How does a protein grip a surface that mixes greasy side chains with exposed backbone? This site on the mycobacterial lipoprotein LpqN presents methionines, leucines and prolines among polar groups that need new partners if they are taken out of water. Our binder is a nanobody, and both chains are numbered sequentially as shown. All structures and outcomes here, however plausible, are computed rather than measured.

Target: MKATTRTAAILAMLTLVTASCTRVVEDAQAVPGQDLLEAAATDNPDCEEVDAQLATVDSRNPDEPVLKVPQPDGWERTTMMDSELIRFAMANPALGTPEFAPTAVVTLESGPGNEDPEVVFSSQRDALESGLGATDISVESHTLCGLPAETIHYQMPPMGLVAPHPAMVTAAVLHTDDMTFVAAVTVQTTDPANPAYQRDAETILSGFQMLPPTKG

Starting nanobody, our first lead: QVQLVESGGGLVQAGGSLRLSCAASERTRNYYMYGWFRQAPGKEREFVAAINVYGGRTDYADSVKGRFTISRDNNKNTISLQMNSLKPEDTAVYYCAAFGFKPIGGVIYPEDHWGQGTQVTVSS

A model of the two together, with the target as the first chain:
Amino acid sequence: MKATTRTAAILAMLTLVTASCTRVVEDAQAVPGQDLLEAAATDNPDCEEVDAQLATVDSRNPDEPVLKVPQPDGWERTTMMDSELIRFAMANPALGTPEFAPTAVVTLESGPGNEDPEVVFSSQRDALESGLGATDISVESHTLCGLPAETIHYQMPPMGLVAPHPAMVTAAVLHTDDMTFVAAVTVQTTDPANPAYQRDAETILSGFQMLPPTKG
Amino acid sequence: QVQLVESGGGLVQAGGSLRLSCAASERTRNYYMYGWFRQAPGKEREFVAAINVYGGRTDYADSVKGRFTISRDNNKNTISLQMNSLKPEDTAVYYCAAFGFKPIGGVIYPEDHWGQGTQVTVSS
Repeated sequence: MKATTRTAAILAMLTLVTASCTRVVEDAQAVPGQDLLEAAATDNPDCEEVDAQLATVDSRNPDEPVLKVPQPDGWERTTMMDSELIRFAMANPALGTPEFAPTAVVTLESGPGNEDPEVVFSSQRDALESGLGATDISVESHTLCGLPAETIHYQMPPMGLVAPHPAMVTAAVLHTDDMTFVAAVTVQTTDPANPAYQRDAETILSGFQMLPPTKG
Repeated sequence: QVQLVESGGGLVQAGGSLRLSCAASERTRNYYMYGWFRQAPGKEREFVAAINVYGGRTDYADSVKGRFTISRDNNKNTISLQMNSLKPEDTAVYYCAAFGFKPIGGVIYPEDHWGQGTQVTVSS
């Protein structure tokens, strides 16, 4: 089975990503104190609370949504994958197989205008099926922090030496004045029957937060 | 862009040893696995060895188990293949590969990168 995939259908989505050469130093993050103790108690009534600490995803500028991702015990932050689009990644070696340790990857993309969330979700579904070659696709529409959201279960095609295996992605869409932001969290494993992975993946996806920019 | 550069190939007599190395550019940040593959004339490229970045687990083709050892030097960002007890059938071009992720439109794609290859020739 060849690992090479055609990318033609996916290039249409790249136009959303081109306009980000300027950075602003100001960040919404609080400087020291008791952020860890306060995170669980008070915050975001439209977001689902979960039994895990929340990691704050670094922001590149104050105009971006605030992203927080649950980080269950055993999941280790890795900066090796960080890029303009991958804003946070973590892996759990203890839940791994010889082939692969489970990963959770957070992406953030943006584009101008007030894009209809259904267009965004339809494009993602098309990219999974036609671009990636994913199979066993199952879609669940819902909300995340009051935002339109979609969770897709799918079978990842062969990934280098890693055999086909299940993955899940939750995406949410947030509009600002003149921008559309799409955040996505992808989790995958080669040991899907592991109950610890199943609990952790549900925690990560359901407790992921996408909040309005702090600049306001 | 990512560049993988292999070294250490050459001519060796059967029973001998070689050590291959693969260096990645400083910009290689998104890999979950590295591997060695080989291709003999007229044959398809075949798997030789792999090392998982997270947790360090290794895997080998049956034909090389016990003779070849893959290792990763985290400090130098290099991957090595120690090849012992070489046989004429190990003669091939050996390729280093790195396997990572590329995000497009909220989808995480597998993305692989390959070196140019280094020739290993085992004479009888």

Problem: We change Y to N at position 32. In the binder's CDR1, Y32 rests against target F100 and M159 and hydrogen-bonds to the M159 backbone. Is predicted binding improved, or does it regress?

Solution: It regresses severely, and no reliable pose emerges. Asparagine is probably too short and polar to replace the ring.

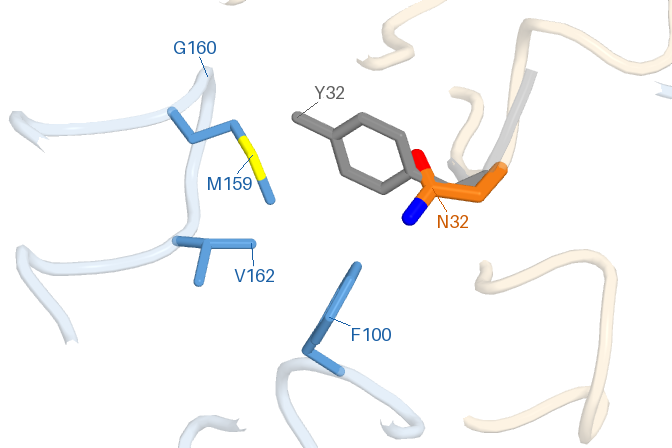
Y to N at position 32, overlaid on the earlier pose near target F100 and M159, with the old side chain gray, the new one orange and target residues blue. These views use one predicted model apiece and draw its polar contacts as dashes; the text goes by what most predictions agree on, which may be fewer bonds.

Problem: Next comes Y to F at position 54, in CDR2, where tyrosine lies against target T78, M81, A91 and T103. How does modelled binding shift, if at all?

Solution: It shifts upward, and this becomes the current lead. F54 keeps the same partners, while binder F101 gains contact with target V105. This patch seems to suit a ring with no hydroxyl to bury.

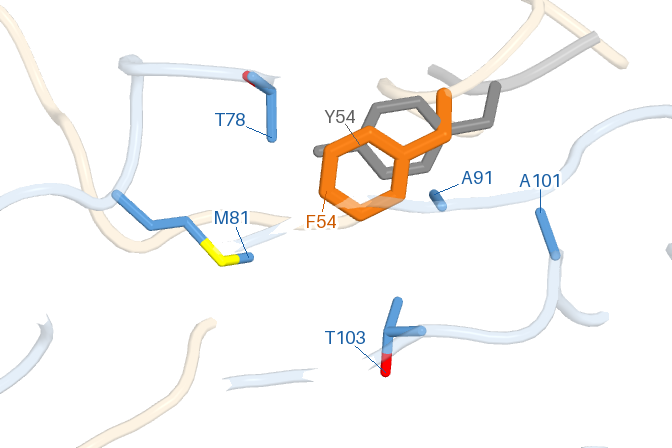
Y to F at position 54, among target T78, M81, A91 and T103.

Problem: This candidate pairs F to Y at position 54 with I to V at position 108. F54 occupies the patch just described, and I108, in CDR3, touches target T186. Is predicted recognition compromised?

Solution: Yes, badly, with no convincing pose. Restoring the hydroxyl undoes a gain, and valine may pack less fully against the target strand, but its share is not tested separately.

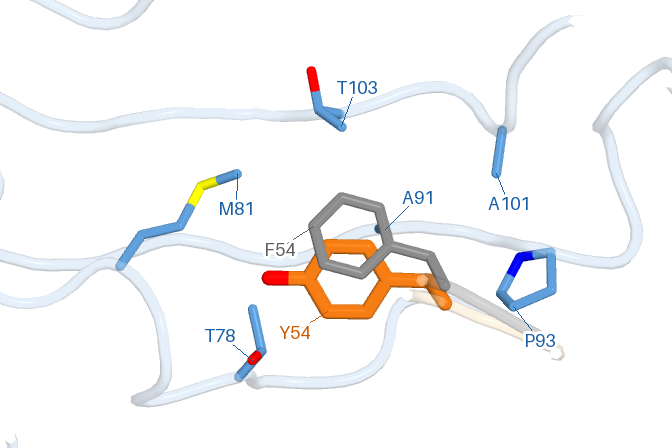
F to Y at position 54, overlaid on the earlier pose near target T78, M81, A91 and T103.

Problem: Take Y to F at position 34, a CDR1 residue with no persistent target contact. The claim is that predicted binding beats the current lead's. Agree or disagree?

Solution: Disagree; it is about equal, and the lead stands. F34 also makes no lasting contact, which probably explains why the hydroxyl matters little.

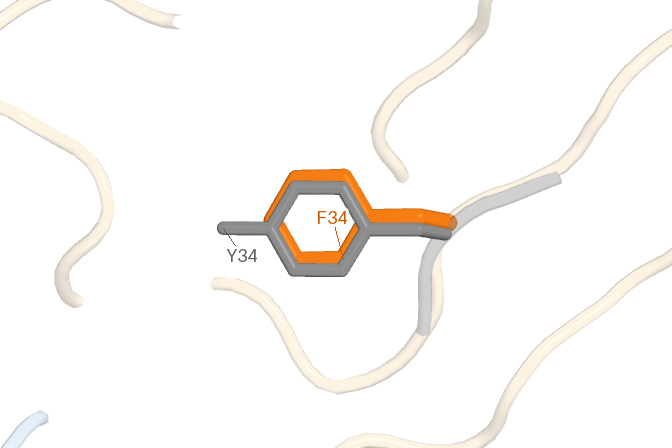
Y to F at position 34, with no target residue near enough to draw.

Problem: Consider P to A at position 110, where the CDR3 proline nestles against target M156 and M159. Is affinity expected to rise or fall?

Solution: It is expected to fall steeply, and the binder cannot be placed confidently. Alanine offers less nonpolar surface and frees the backbone, either of which could unsettle the loop.

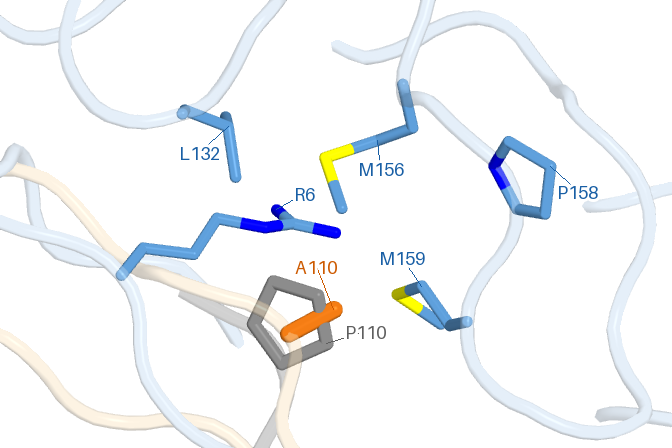
P to A at position 110, near target L132, M156 and M159.

Problem: We combine R to S at position 29 with I to Q at position 104. Binder R29 leans on target M80 and M81, bonding backbone to backbone with M81, while binder I104 grazes target E109. True or false: modelled binding weakens.

Solution: False; it is predicted to tighten, and both substitutions join the lead. The S29 backbone bonds to that of target M80, and Q104 still only grazes E109. These contacts do not explain the gain, and neither substitution can be credited alone.

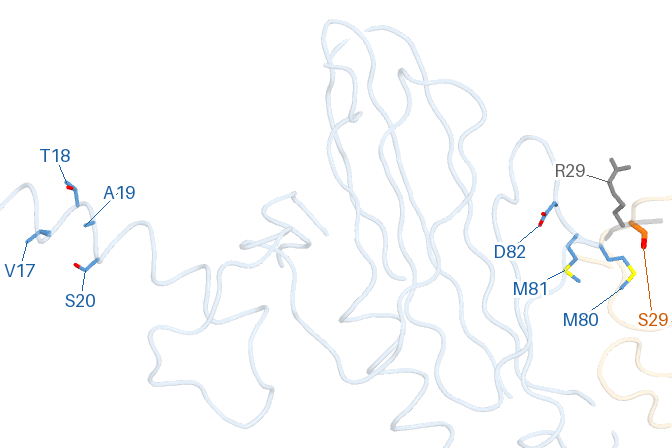
R to S at position 29, near target M80, M81 and D82.

Problem: Now try N to W at position 30 with G to N at position 55. Binder N30 brushes target M81, and binder G55 brushes target P93. Is this a predicted improvement or a regression?

Solution: A large regression. W30 meets target M81 and I86, and N55 presses on P93, but binder R57 loses its hydrogen bonds to the target backbone at G96 and T97. Added bulk at either position may disturb how the loops sit.

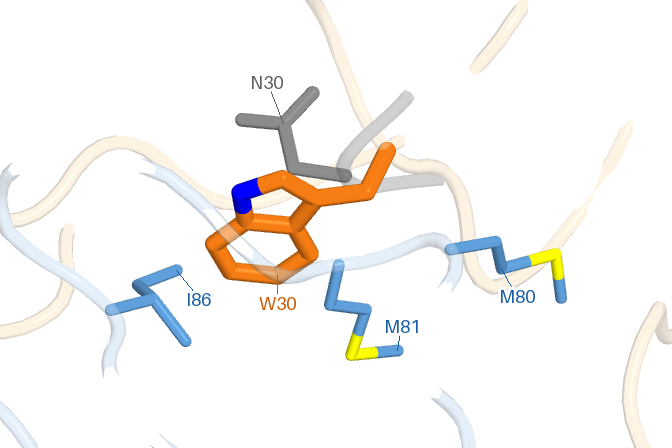
N to W at position 30, near target M80, M81 and I86.

Problem: We change R to S at position 57. This CDR2 arginine lies along target G96 and T97 and hydrogen-bonds to their backbone. Does computed binding shift?

Solution: Not appreciably, so the lead keeps R57. Serine bonds instead to the backbone of target P98, perhaps making up for what is lost.

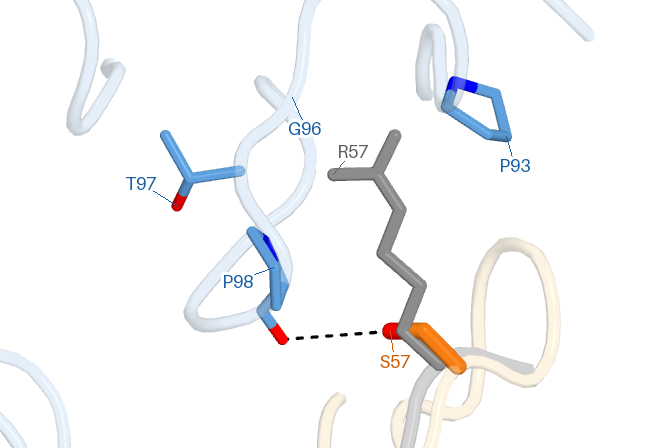
R to S at position 57, beside target G96, T97 and P98.

Problem: In CDR3, binder F99 covers target G160 and L161. Does F to H at position 99 compromise predicted recognition?

Solution: Yes, greatly. H99 keeps G160 but loses L161, as does binder M33, and binder Y32 loses its bond to target M159. Despite new contacts elsewhere, the smaller, more polar ring appears to fit this greasy loop poorly.

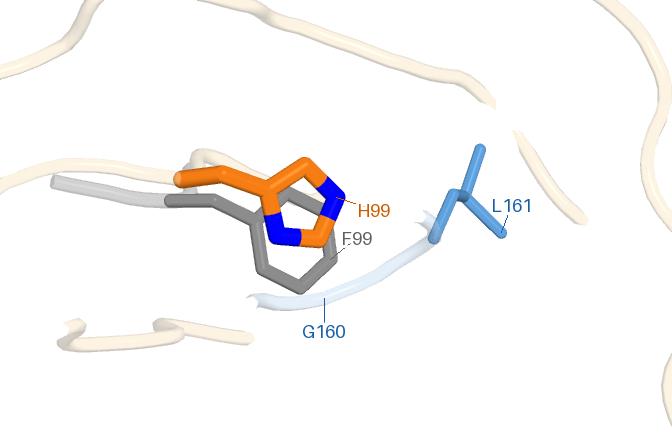
F to H at position 99, beside target G160 and L161.

Problem: In CDR2, binder N52 hydrogen-bonds to the backbone of target E99. The claim is that N to Q at position 52 improves predicted binding. Agree or disagree?

Solution: Agree, and this becomes the current lead. Q52 bonds to the target backbone at T97, P98 and A101 and rests against target F100. The extra methylene probably lets the amide reach further into this loop.

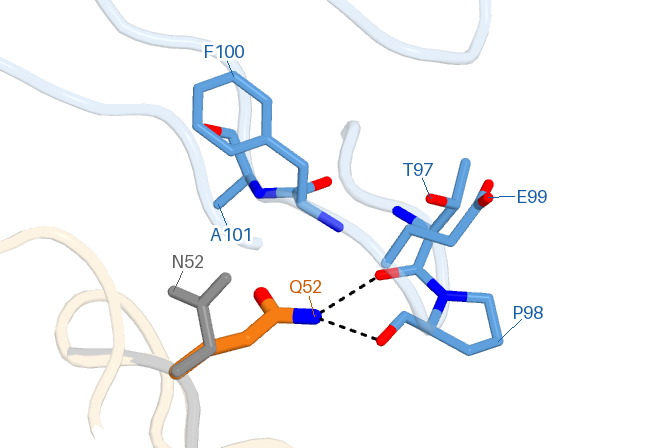
N to Q at position 52, among target T97, P98, E99, F100 and A101.

Problem: The backbone of binder G106 hydrogen-bonds to target E109 and Q124. With G to Y at position 106, is predicted affinity gained or lost?

Solution: Much is lost, and no dependable pose remains. Glycine likely permits a close approach, or a CDR3 turn, that tyrosine cannot.

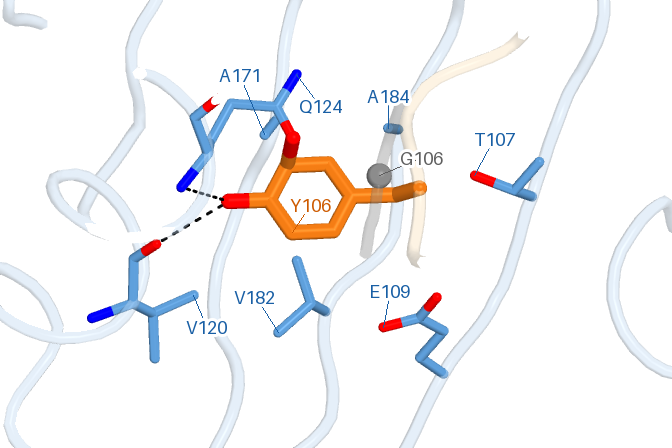
G to Y at position 106, near target T107, E109 and Q124.

Problem: We pair Y to F at position 32 with Q to W at position 52. Both old residues touch target F100 and bond to target backbone, Y32 at M159 and Q52 at T97, P98 and A101. True or false: modelled binding is weaker than the current lead's.

Solution: True, by a wide margin. F32 contacts target F100 and M159, and W52 contacts E99 and F100, but those hydrogen bonds vanish. Packing apparently cannot replace them, though we cannot divide the blame.

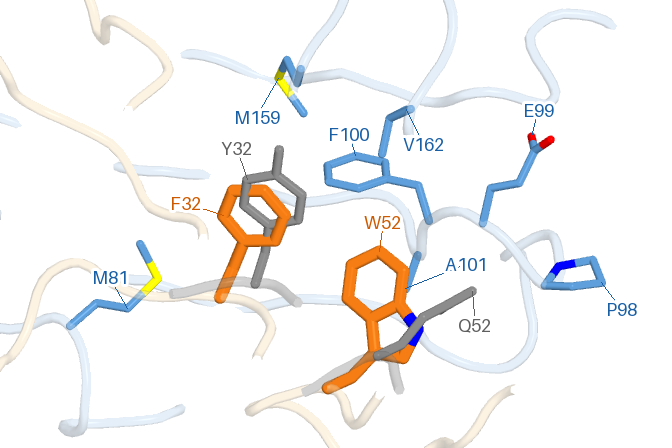
Y to F at position 32 and Q to W at position 52, near target E99, F100 and M159.

Problem: This candidate has F to N at position 54 and P to V at position 103. Binder F54 sits on target T78, M81, A91 and T103, and binder P103 on target L85 and I86. Do we predict improvement or regression?

Solution: A steep regression, in a different pose. N54 bonds to the target backbone at T79, M80 and D82, while V103 meets target L85, T107 and E109. Losing the aromatic anchor, the proline's stiffness or both may let the binder slip.

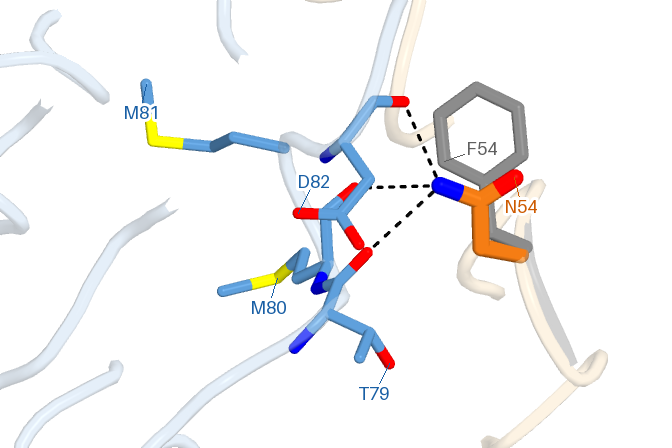
F to N at position 54, with the old binder overlaid on the new pose near target T79, M80 and D82.

Problem: Binder G105 bonds through its backbone to target E109. How does predicted binding shift with G to H at position 105?

Solution: It hardly moves, and the lead is unchanged. H105 keeps that bond, and binder V107 and Y109 pick up target A127. Unlike position 106, this one seems to have room for a ring.

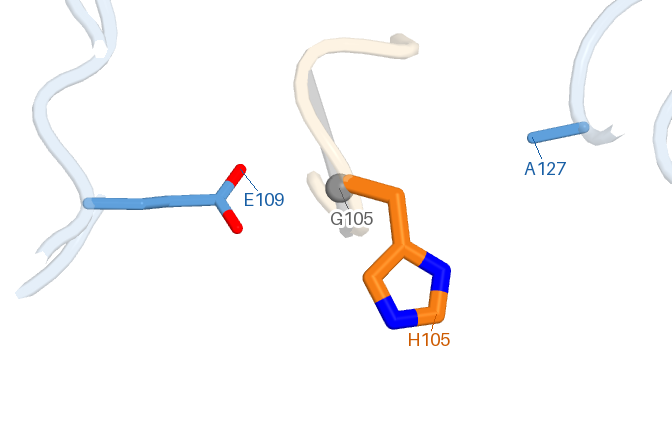
G to H at position 105, near target E109 and A127.

Problem: Binder G55 only skims target P93. Does G to D at position 55 compromise modelled recognition?

Solution: Yes, sharply. D55 presses against P93, and binder Q52 trades its bond to target T97 for one to E99. A side chain here may distort the CDR2 turn, which would also fit the earlier candidate carrying N55.

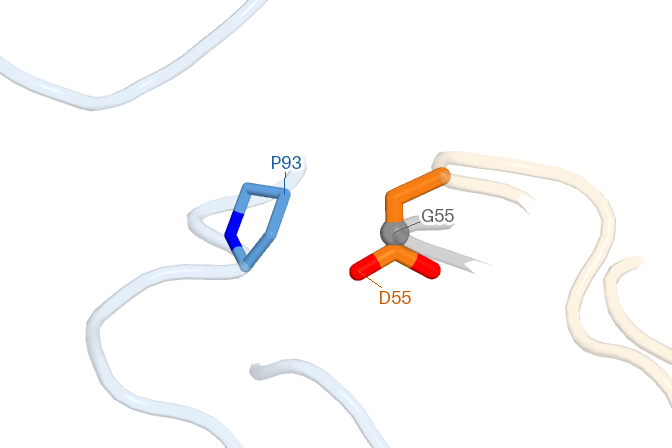
G to D at position 55, beside target P93.

Problem: R to S at position 57 returns, now with Q52 present. R57 bonds to the target backbone at G96 and T97 and lies against T97 and P98. The claim is that serine improves predicted binding. Agree or disagree?

Solution: Disagree; it is again about equal, and R57 stays. S57 scarcely reaches target P98, suggesting that arginine's contacts bring little net benefit.

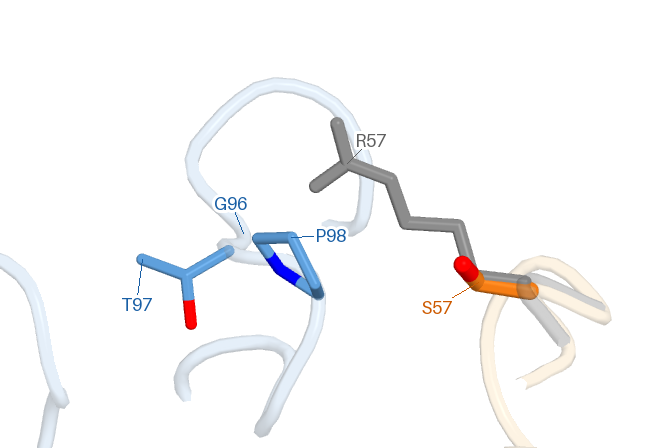
R to S at position 57, near target G96, T97 and P98.

Problem: In CDR2, binder A50 makes only glancing contact with target L161. Does A to H at position 50 gain or lose predicted affinity?

Solution: Neither, so the lead stands. H50 settles against L161 and bonds to the backbone of target P98, but the cost of burying a polar ring may cancel the benefit.

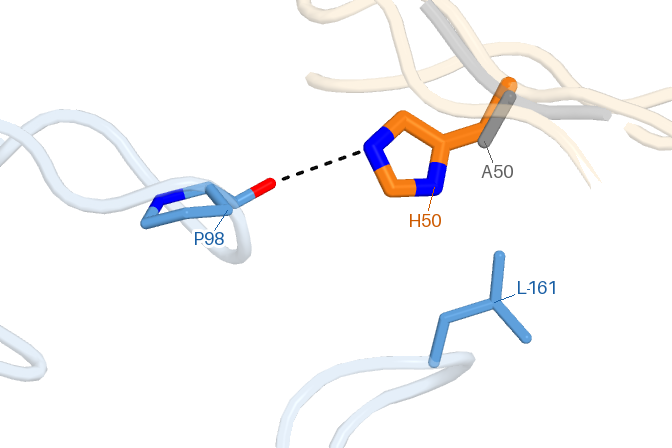
A to H at position 50, near target P98 and L161.

The best design overall carries R to S at position 29, N to Q at position 52, Y to F at position 54 and I to Q at position 104. It is predicted to bind far better than the starting nanobody, with a confidently modelled interface.

Final nanobody: QVQLVESGGGLVQAGGSLRLSCAASERTSNYYMYGWFRQAPGKEREFVAAIQVFGGRTDYADSVKGRFTISRDNNKNTISLQMNSLKPEDTAVYYCAAFGFKPQGGVIYPEDHWGQGTQVTVSS

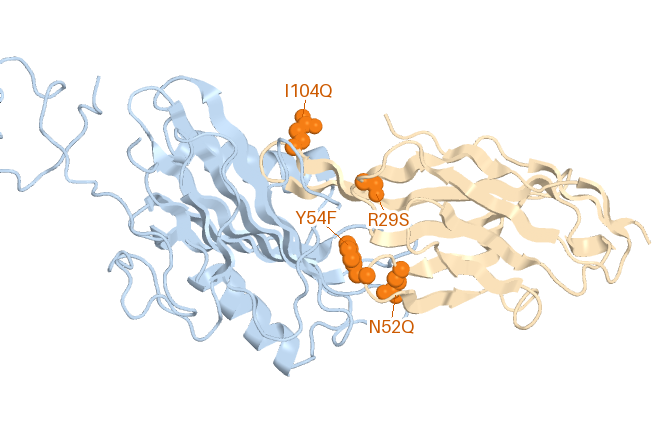
The final complex, with the target pale blue, the binder pale orange and the substituted side chains as orange spheres.

What, then, does LpqN want from a binder? The predictions favor nonpolar cover for the target's M156 to L161 stretch, supplied by binder Y32, F99 and P110, with M33, F37 and F47 alongside. They favor phenylalanine at binder position 54, against target M81 and A91, and CDR3 packing from F101, P103, V107 and I108, although those four are not tested singly. Among polar contacts, they favor binder Q52 and Y32 reaching the target backbone, and glycine at binder position 106 beside target E109 and Q124.

Binder positions 34, 50, 57 and 105 tolerate the substitutions tried. The predictions argue against replacing the aromatic anchors with smaller polar residues, removing P110 or adding side chains at G55 and G106. New contacts alone are no promise of better predicted binding.